The target was 3-isopropylmalate dehydratase from Actinomycetes.

Target sequence: MSALRDYPPPPDVIRGRVAWIFGDDFDIDLVIGVENIKSYDADFLRSKVMREFDPTFADRVRPGDVIVGGRNFGYGHPHYPPMVALRDLGIAAVLAESFSPGFWRGETYNGMPLLTVPGISTGVTKGDNVAVDWRAATVRLDDGTELRGTPPSDRVRRVIEAGGSLKLLLAEHAHQPADQA

Starting binder sequence: SIVEKVMRMYYVNFIFSDDGGNPVKAMKKAAKKAIKEAKDAGKLSDKDEKEVRKLFKKHHEMLKNEQ

The two are predicted to dock like this:
């Protein structure tokens, strides 16, 4: 139970800042360190998150902030604790040039918006305010610039709206009268 | 409900899996383990087992159709 987070589904428009911009072929396990990928403890994850990149990261992030990546974000053999560490801080979406398919699958079905937005890695700067319409896959900057990505499929949209595949499956089951708790 | 409890245990097993690069394999191992544990505890009726297997099949289709 402690390993299972219950994050709310995202708002229609995610409003926050660009908390960090990663490069191509980024291994998400580096967010907490590869030796630390077997814990879901919130205090532990907070103590490790982004330490090798910016030890002030956890104190600066605000709910609604986003991270940005280049091509093939989530490269390697990704585990789930790194994204849990980021989501615990309030990171609401990942915007990237492209994603590793396995990483994209795993995190999207956990309810995290992972949006492919061509030009994002060079079109924003750390600290920029963004408004992300995740259903449309659009990113609007303060200067009026709008970047457009690939909208999620109907199935992915339903999963994200439910807050993840576990919650979607449980909600569908809970509508059966004999098993309502 | 027992179905809800089994599904939550399944998902914990799934996210702790060493088969991270192969989510379908991770799902199958996690499902087998969750059913065994619930049956060993005497807490999983045939009706409830049928329901959890239906939910596992739905999750499998989500994971398989992402290629």
């Amino acid at each position: 139970m402690s390993a299972l987070r219950d994050y709310p589904p995202p708002p229609d428009v995610i409003r926050g800042r660009v908390a960090w911009i990663f490069g191509d072929d980024f291994d998400i396990d580096l967010v907490i360190g590869v030796e630390n990928i077997k814990s879901y403890d919130a205090d532990f994850l907070r103590s490790k998150v982004m330490r090798e990149f910016d030890p002030t990261f956890a104190d600066r992030v605000r709910p609604g902030d986003v991270i940005v990546g280049g091509r093939n974000f989530g490269y390697g053999h990704p585990h789930y604790p790194p994204m849990v560490a980021l989501r615990d801080l309030g990171i609401a979406a990942v915007l990237a040039e492209s994603f590793s398919p396995g990483f994209w699958r795993g995190e999207t079905y956990n309810g995290m918006p992972l949006l492919t937005v061509p030009g994002i890695s060079t079109g924003v700067t750390k600290g920029d305010n963004v408004a992300v319409d995740w259903r449309a896959a659009t990113v609007r900057l303060d200067d009026g610039t709008e970047l457009r990505g690939t909208p999620p499929s109907d199935r992915v949209r339903r999963v994200i709206e439910a807050g993840g595949s576990l919650k979607l499956l449980l909600a569908e089951h809970a509508h059966q009268p004999a098993d309502q708790a | 409900s027992i179905v809800e409890k089994v599904m939550r245990m399944y998902y914990v097993n799934f996210i702790f899996s060493d088969d991270g690069g192969n989510p379908v394999k991770a799902m199958k191992k996690a499902a087998k383990k969750a059913i065994k544990e619930a049956k060993d505890a005497g807490k999983l009726s045939d009706k409830d087992e049928k329901e959890v297997r239906k939910l596992f099949k739905k999750h499998h289709e989500m994971l398989k159709n992402e290629q």

Every structure and every effect on binding described here was computed rather than measured.

## Candidate 1: positions 62 and 63

The Met62Glu+Leu63Glu variant was predicted to bind far less tightly than the starting design, which remained the incumbent. In the binder's third helix, Met62 had rested against target Tyr109, Leu168 and Leu169, while Leu63 grazed target Arg105. The variant could not be placed reliably on the target. Putting two negative charges beside a largely nonpolar patch was probably costly, though neither replacement was tested alone.

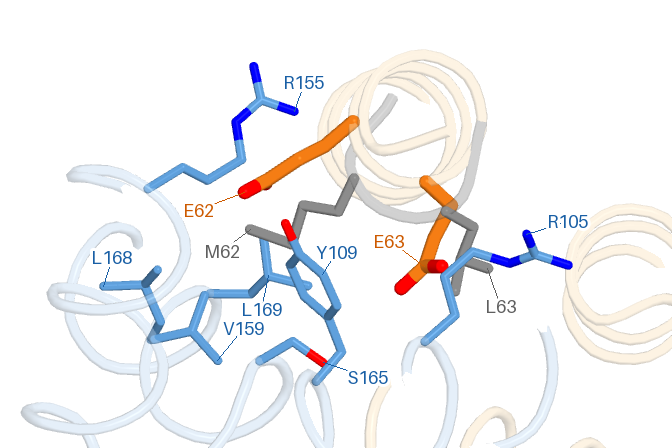
Met62Glu+Leu63Glu laid onto the earlier pose near target Arg105, Tyr109 and Leu169, with old side chains gray, new ones orange and target residues blue. Throughout, dashed lines are the polar contacts of just the one model drawn; the text goes by what most predictions agree on, which may be fewer bonds.

## Candidate 2: position 65

With Asn65Tyr, the binder was expected to bind much as before, so the incumbent stayed. Late in the third helix, Asn65 had only brushed target Arg155. Tyrosine lay against target Trp104, Tyr109, Ser153, Arg155 and Val156 and hydrogen-bonded to Ser153. The contacts did not explain why this broader footprint brought no benefit.

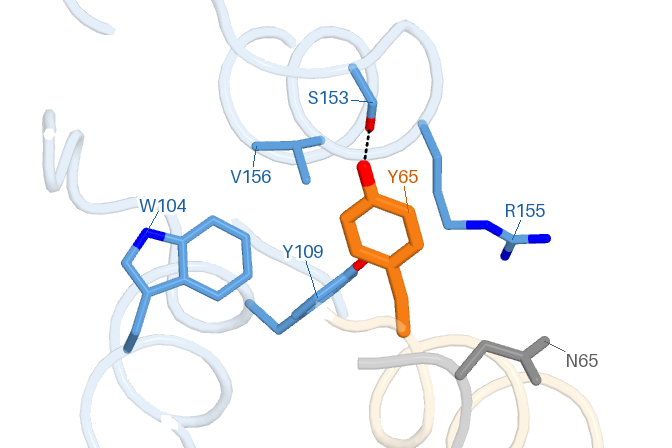
Asn65Tyr with target Trp104, Tyr109, Ser153, Arg155 and Val156.

## Candidate 3: position 15

The binder with Ile15Leu was predicted to bind more avidly and became the incumbent. At this first-helix position, both residues contacted target Ala3, Tyr40 and Tyr80 and made a backbone hydrogen bond to Tyr40. Binder Gly20 gained a backbone hydrogen bond to target His77. Leucine branches farther from the backbone and generally suits helices better, which may have eased the fit.

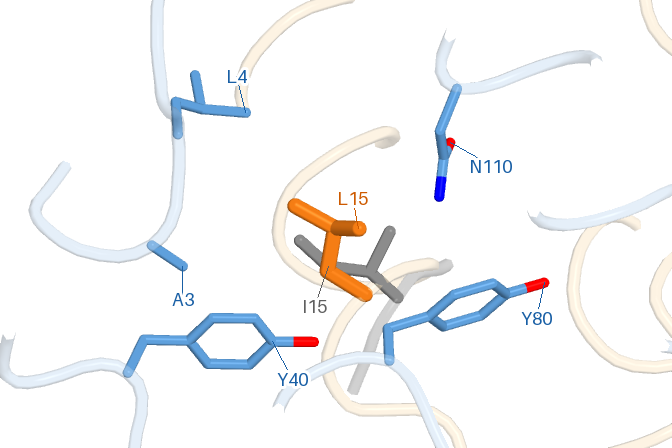
Ile15Leu beside target Ala3, Tyr40 and Tyr80.

## Candidate 4: positions 4, 12 and 15

The Glu4Leu+Val12Ile+Leu15Ile variant had far weaker predicted binding than the incumbent. In the first helix, Glu4 had contacted target Leu170, and Val12 target Leu4. No dependable bound arrangement emerged, leaving the new contacts unknown. Undoing Ile15Leu probably contributed, but its share could not be separated from the others.

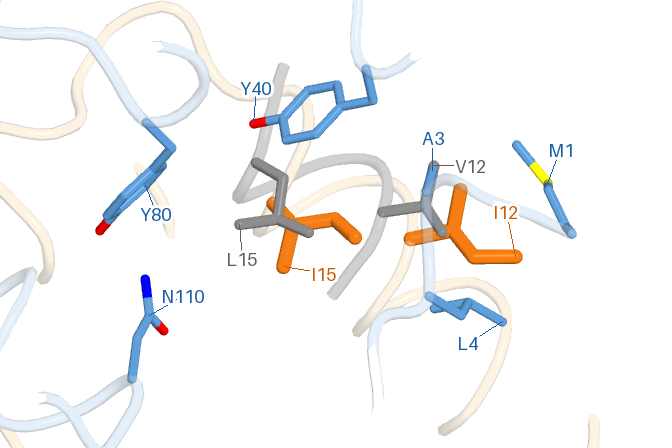
Val12Ile+Leu15Ile near target Leu4, Tyr40 and Tyr80.

## Candidate 5: position 51

With Glu51Thr, the binder was expected to bind less avidly. Glu51, in the third helix, had leaned on target His173 and hydrogen-bonded to it. Threonine lost both interactions and touched target Ala181 instead, suggesting that it was too short to reach the histidine.

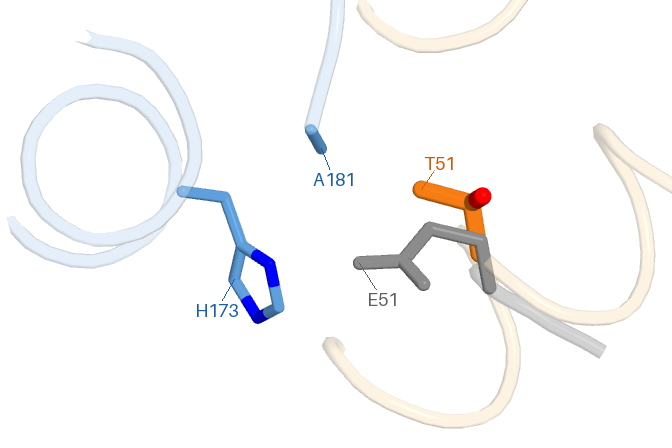
Glu51Thr with target His173 and Ala181.

## Candidate 6: position 15

The binder with Leu15Phe was predicted to bind far less avidly than the incumbent. Phenylalanine kept the backbone hydrogen bond to target Tyr40 and the contact with Tyr80, but traded packing against Ala3 and Tyr40 for target Asn110. Binder Gly20 also lost its bond to target His77. The rigid ring probably fitted poorly in a space that suited leucine.

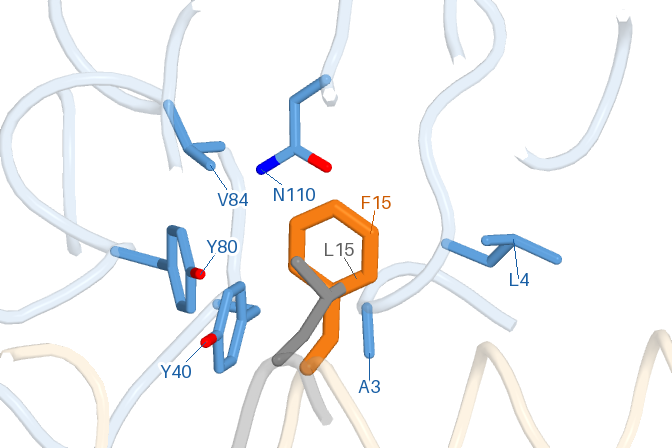
Leu15Phe among target Ala3, Tyr40, Tyr80 and Asn110.

## Candidate 7: positions 11, 20 and 66

The Tyr11Phe+Gly20Pro+Glu66Phe variant was computed to bind far less tightly than the incumbent. Removing the hydroxyl from first-helix Tyr11 eliminated hydrogen bonds to target Asn110 and Ser165. In the following loop, proline exchanged the bond to target His77 for contacts with Pro78 and His79. Near the binder's end, Phe66 gave up a salt bridge to target Arg105 but reached Thr108, Tyr109, Arg155, Val156 and Val159. Lost polar bonds or a stiffened loop could each have been responsible.

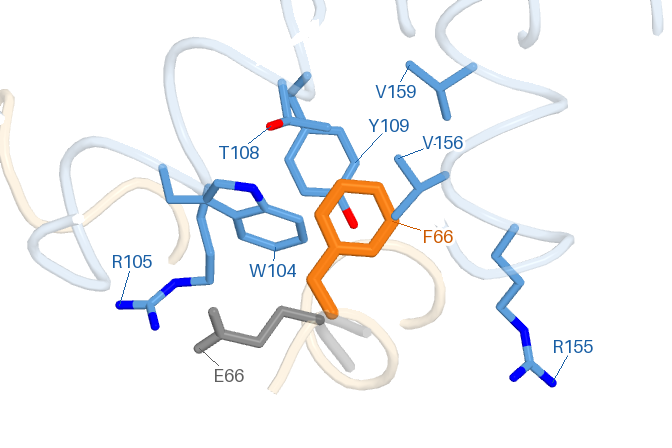
Glu66Phe beside target Trp104, Arg105, Tyr109 and Val159.

## Candidate 8: positions 9, 63 and 66

With Met9Gln+Leu63Tyr+Glu66Phe, the binder was expected to bind more avidly, and all three replacements entered the incumbent. First-helix position 9 made no lasting target contact in either form. Tyr63 added packing against target Arg105 and a backbone hydrogen bond to Tyr109. Phe66 again lost the salt bridge but spread across target Trp104, Arg105, Thr108, Tyr109, Val156 and Val159. Covering this largely nonpolar surface plausibly helped, although no replacement was isolated. Glu66Phe alone now seemed an unlikely cause of the preceding loss.

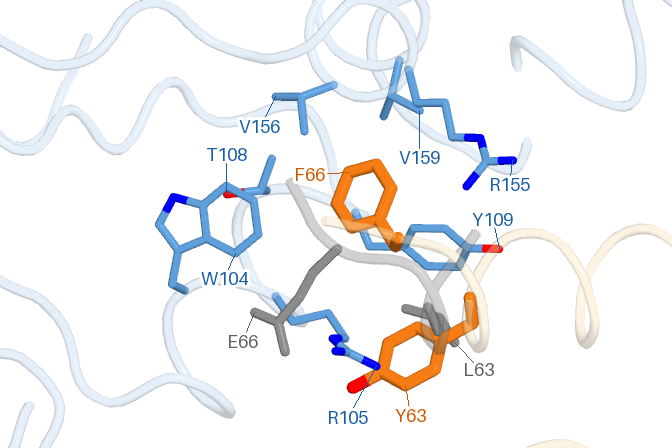
Leu63Tyr+Glu66Phe with target Trp104, Arg105, Tyr109 and Val156.

## Candidate 9: positions 27, 62 and 66

The binder with Met27Phe+Met62Arg+Phe66Leu was predicted to bind about as avidly as the incumbent, which was retained. Position 27, in the second helix, and position 62 both lost contact with target Tyr109, but Arg62 formed a salt bridge with target Glu172. Leu66 kept most of phenylalanine's partners. Gains and losses may have balanced, and the nearby target glutamate might favor a positive charge at position 62 over a negative one.

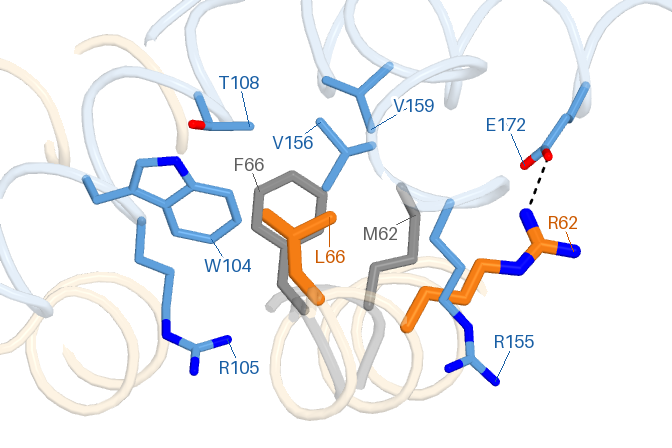
Met62Arg+Phe66Leu with target Trp104, Arg105, Val156 and Glu172.

## Candidate 10: positions 11 and 66

The Tyr11Val+Phe66Ser variant had far weaker computed binding than the incumbent. Val11 still touched target Leu4 and Leu166 but lost the hydrogen bond to Asn110. Ser66 hydrogen-bonded to target Arg105 while losing Trp104, Thr108, Val156 and Val159. A small polar residue probably covered that patch poorly, though either replacement could have contributed.

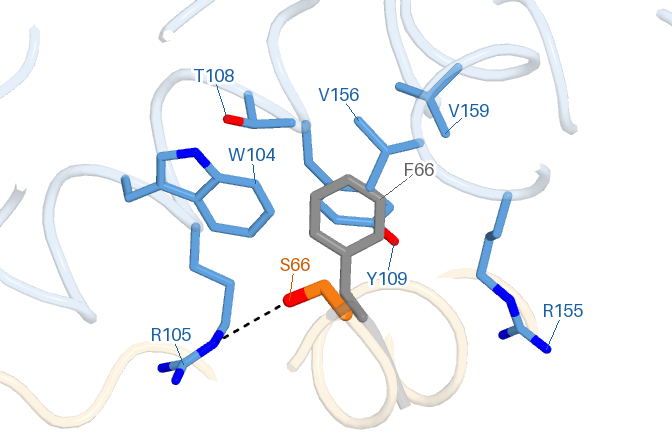
Phe66Ser near target Trp104, Arg105, Val156 and Val159.

## Candidate 11: positions 11, 59 and 66

With Tyr11Asp+His59Asn+Phe66Ile, predicted binding was about unchanged, and the incumbent stayed. Asp11 also lacked the bond to target Asn110. Third-helix Asn59 lost target Ser165 but kept Tyr109 and Leu169, while Ile66 still covered target Trp104, Arg105, Thr108 and Tyr109. Binder Tyr11 was thus dispensable in this combination, which pointed tentatively to Ser66 as the previous candidate's larger problem.

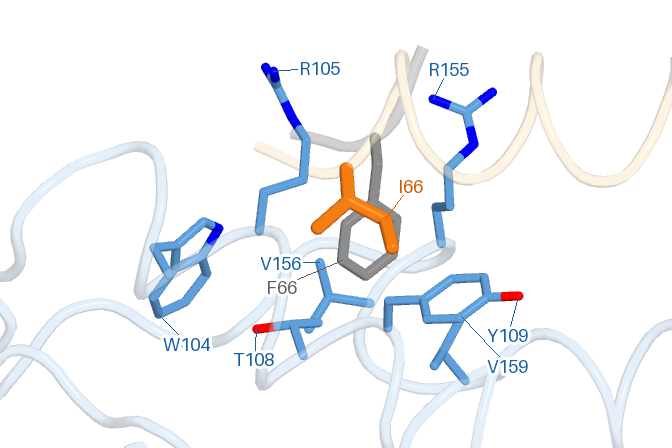
Phe66Ile beside target Trp104, Arg105, Thr108 and Tyr109.

## Candidate 12: positions 12, 66 and 67

The binder with Val12Phe+Phe66Leu+Gln67Asp was expected to bind about as avidly as the incumbent and was not adopted. Phe12 reached target Tyr40, while binder Leu15 lost its backbone hydrogen bond to that residue. Leu66 preserved much of the nonpolar packing. Terminal Asp67 exchanged a backbone hydrogen bond to target Ser153 for a salt bridge with Arg105, possibly offsetting losses elsewhere.

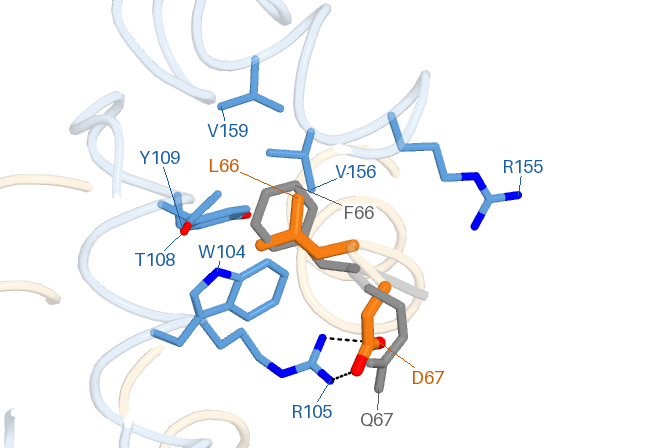
Phe66Leu+Gln67Asp near target Trp104, Arg105 and Val156.

## Candidate 13: position 12

The variant with Val12Phe alone was predicted to bind less tightly than the incumbent. The ring kept target Leu4 and added Ser2 and Tyr40. However, binder Phe14 lost target Tyr80, and binder Leu15 lost target Leu4 and its bond to Tyr40. The same losses had accompanied the previous candidate, suggesting that bulk here displaced its neighbors.

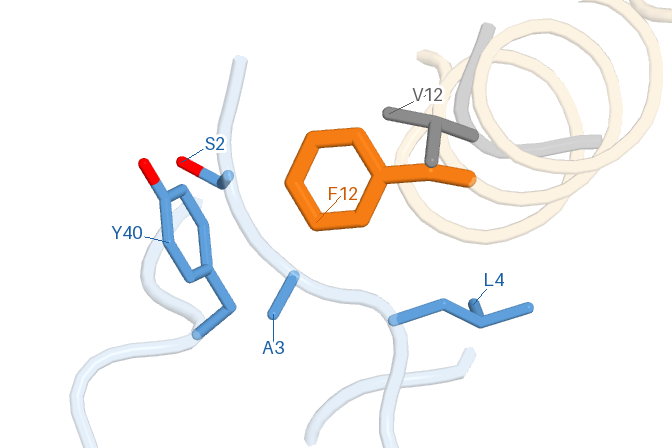
Val12Phe with target Ser2, Ala3, Leu4 and Tyr40.

## Candidate 14: positions 11 and 67

With Tyr11His+Gln67Asp, the binder was expected to bind less avidly. His11 preserved tyrosine's contacts, including the hydrogen bond to target Asn110. Asp67 lost the backbone bond to target Ser153, this time without gaining a salt bridge, and binder Leu15 lost packing against target Leu4 and Tyr40. These losses may have mattered, but neither replacement could be singled out.

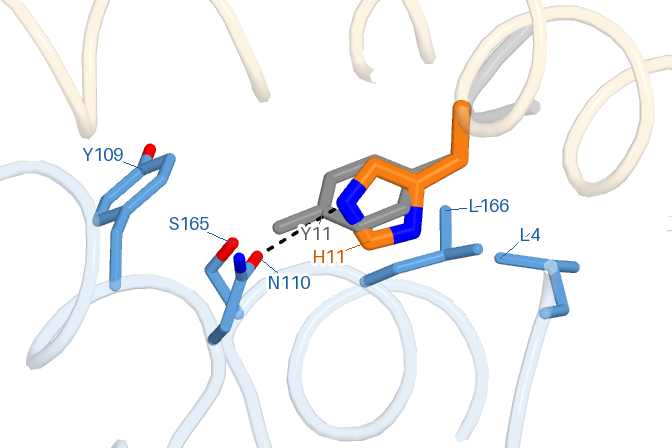
Tyr11His among target Leu4, Asn110 and Leu166.

## Candidate 15: positions 8, 51 and 64

The binder with Arg8Leu+Glu51Asp+Lys64Arg was predicted to bind less avidly than the incumbent. First-helix Leu8 kept target Leu4 but lost Leu170, and third-helix Arg64 found no consistent partner. Asp51 retained the negative charge yet lost target His173. This echoed Glu51Thr and suggested that length mattered there, although the accompanying replacements clouded the comparison.

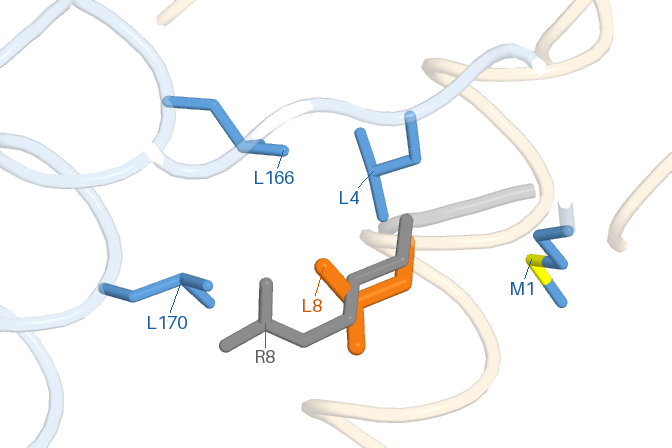
Arg8Leu near target Leu4, Leu166 and Leu170.

## Candidate 16: positions 14 and 60

The Phe14Tyr+His60Val variant was predicted to bind far more tightly and became the incumbent. In the first helix, Tyr14 kept the packing against target Tyr80 and added a hydrogen bond to it. In the third, His60 had lacked a steady partner and valine only skimmed target Tyr109, while neighboring His59 gained target Leu166. The new hydroxyl offered the simplest explanation, but an indirect effect of Val60 remained possible.

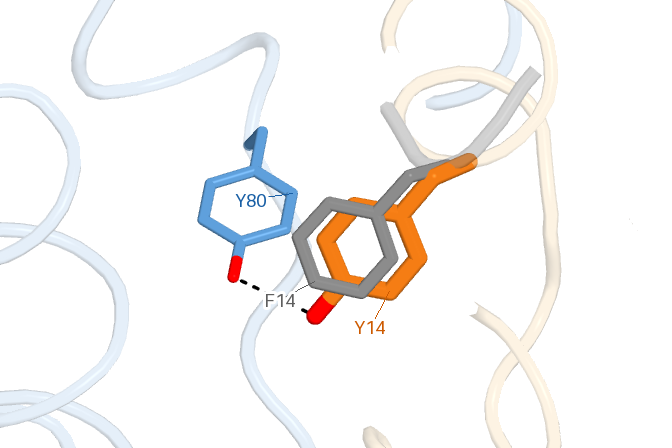
Phe14Tyr beside target Tyr80.

## What the predictions favored

The best design overall carried Met9Gln+Phe14Tyr+Ile15Leu+His60Val+Leu63Tyr+Glu66Phe and was predicted to bind far more tightly than the start.

Final binder sequence: SIVEKVMRQYYVNYLFSDDGGNPVKAMKKAAKKAIKEAKDAGKLSDKDEKEVRKLFKKHVEMYKNFQ

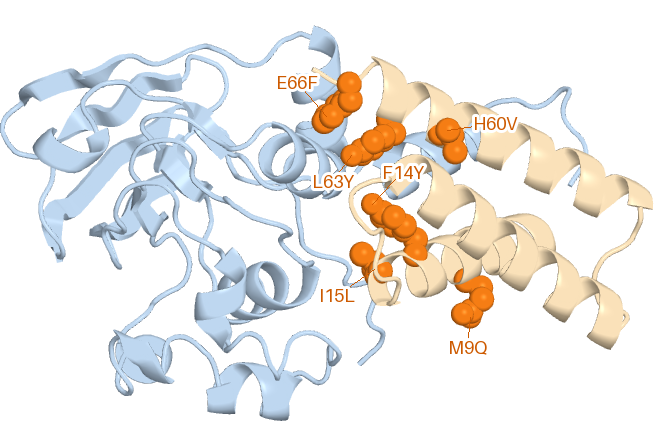
The final complex, with the target pale blue, the binder pale orange and side chains that differ from the start as orange spheres.

The binder's first and third helices and its tail carried most of the interface. Facing target Tyr40 and Tyr80, the predictions favored leucine at position 15 over isoleucine or phenylalanine, and tyrosine at 14, tested only with Val60. They also favored compact valine at 12 against target Leu4, and a glutamate at 51 long enough to reach target His173.

Around target Trp104, Arg105 and Tyr109, the favored combination included tyrosine at 63 and a sizeable nonpolar residue at 66, where phenylalanine, leucine and isoleucine appeared in comparable designs. Positions 11 and 62 tolerated charge in particular combinations.

The predictions argued against phenylalanine at 12 or 15, shorter residues at 51, paired glutamates at 62 and 63 and, less certainly, serine at 66 or proline at 20. A side chain that touched more of the target did not reliably improve predicted binding, particularly when its neighbors lost their own contacts.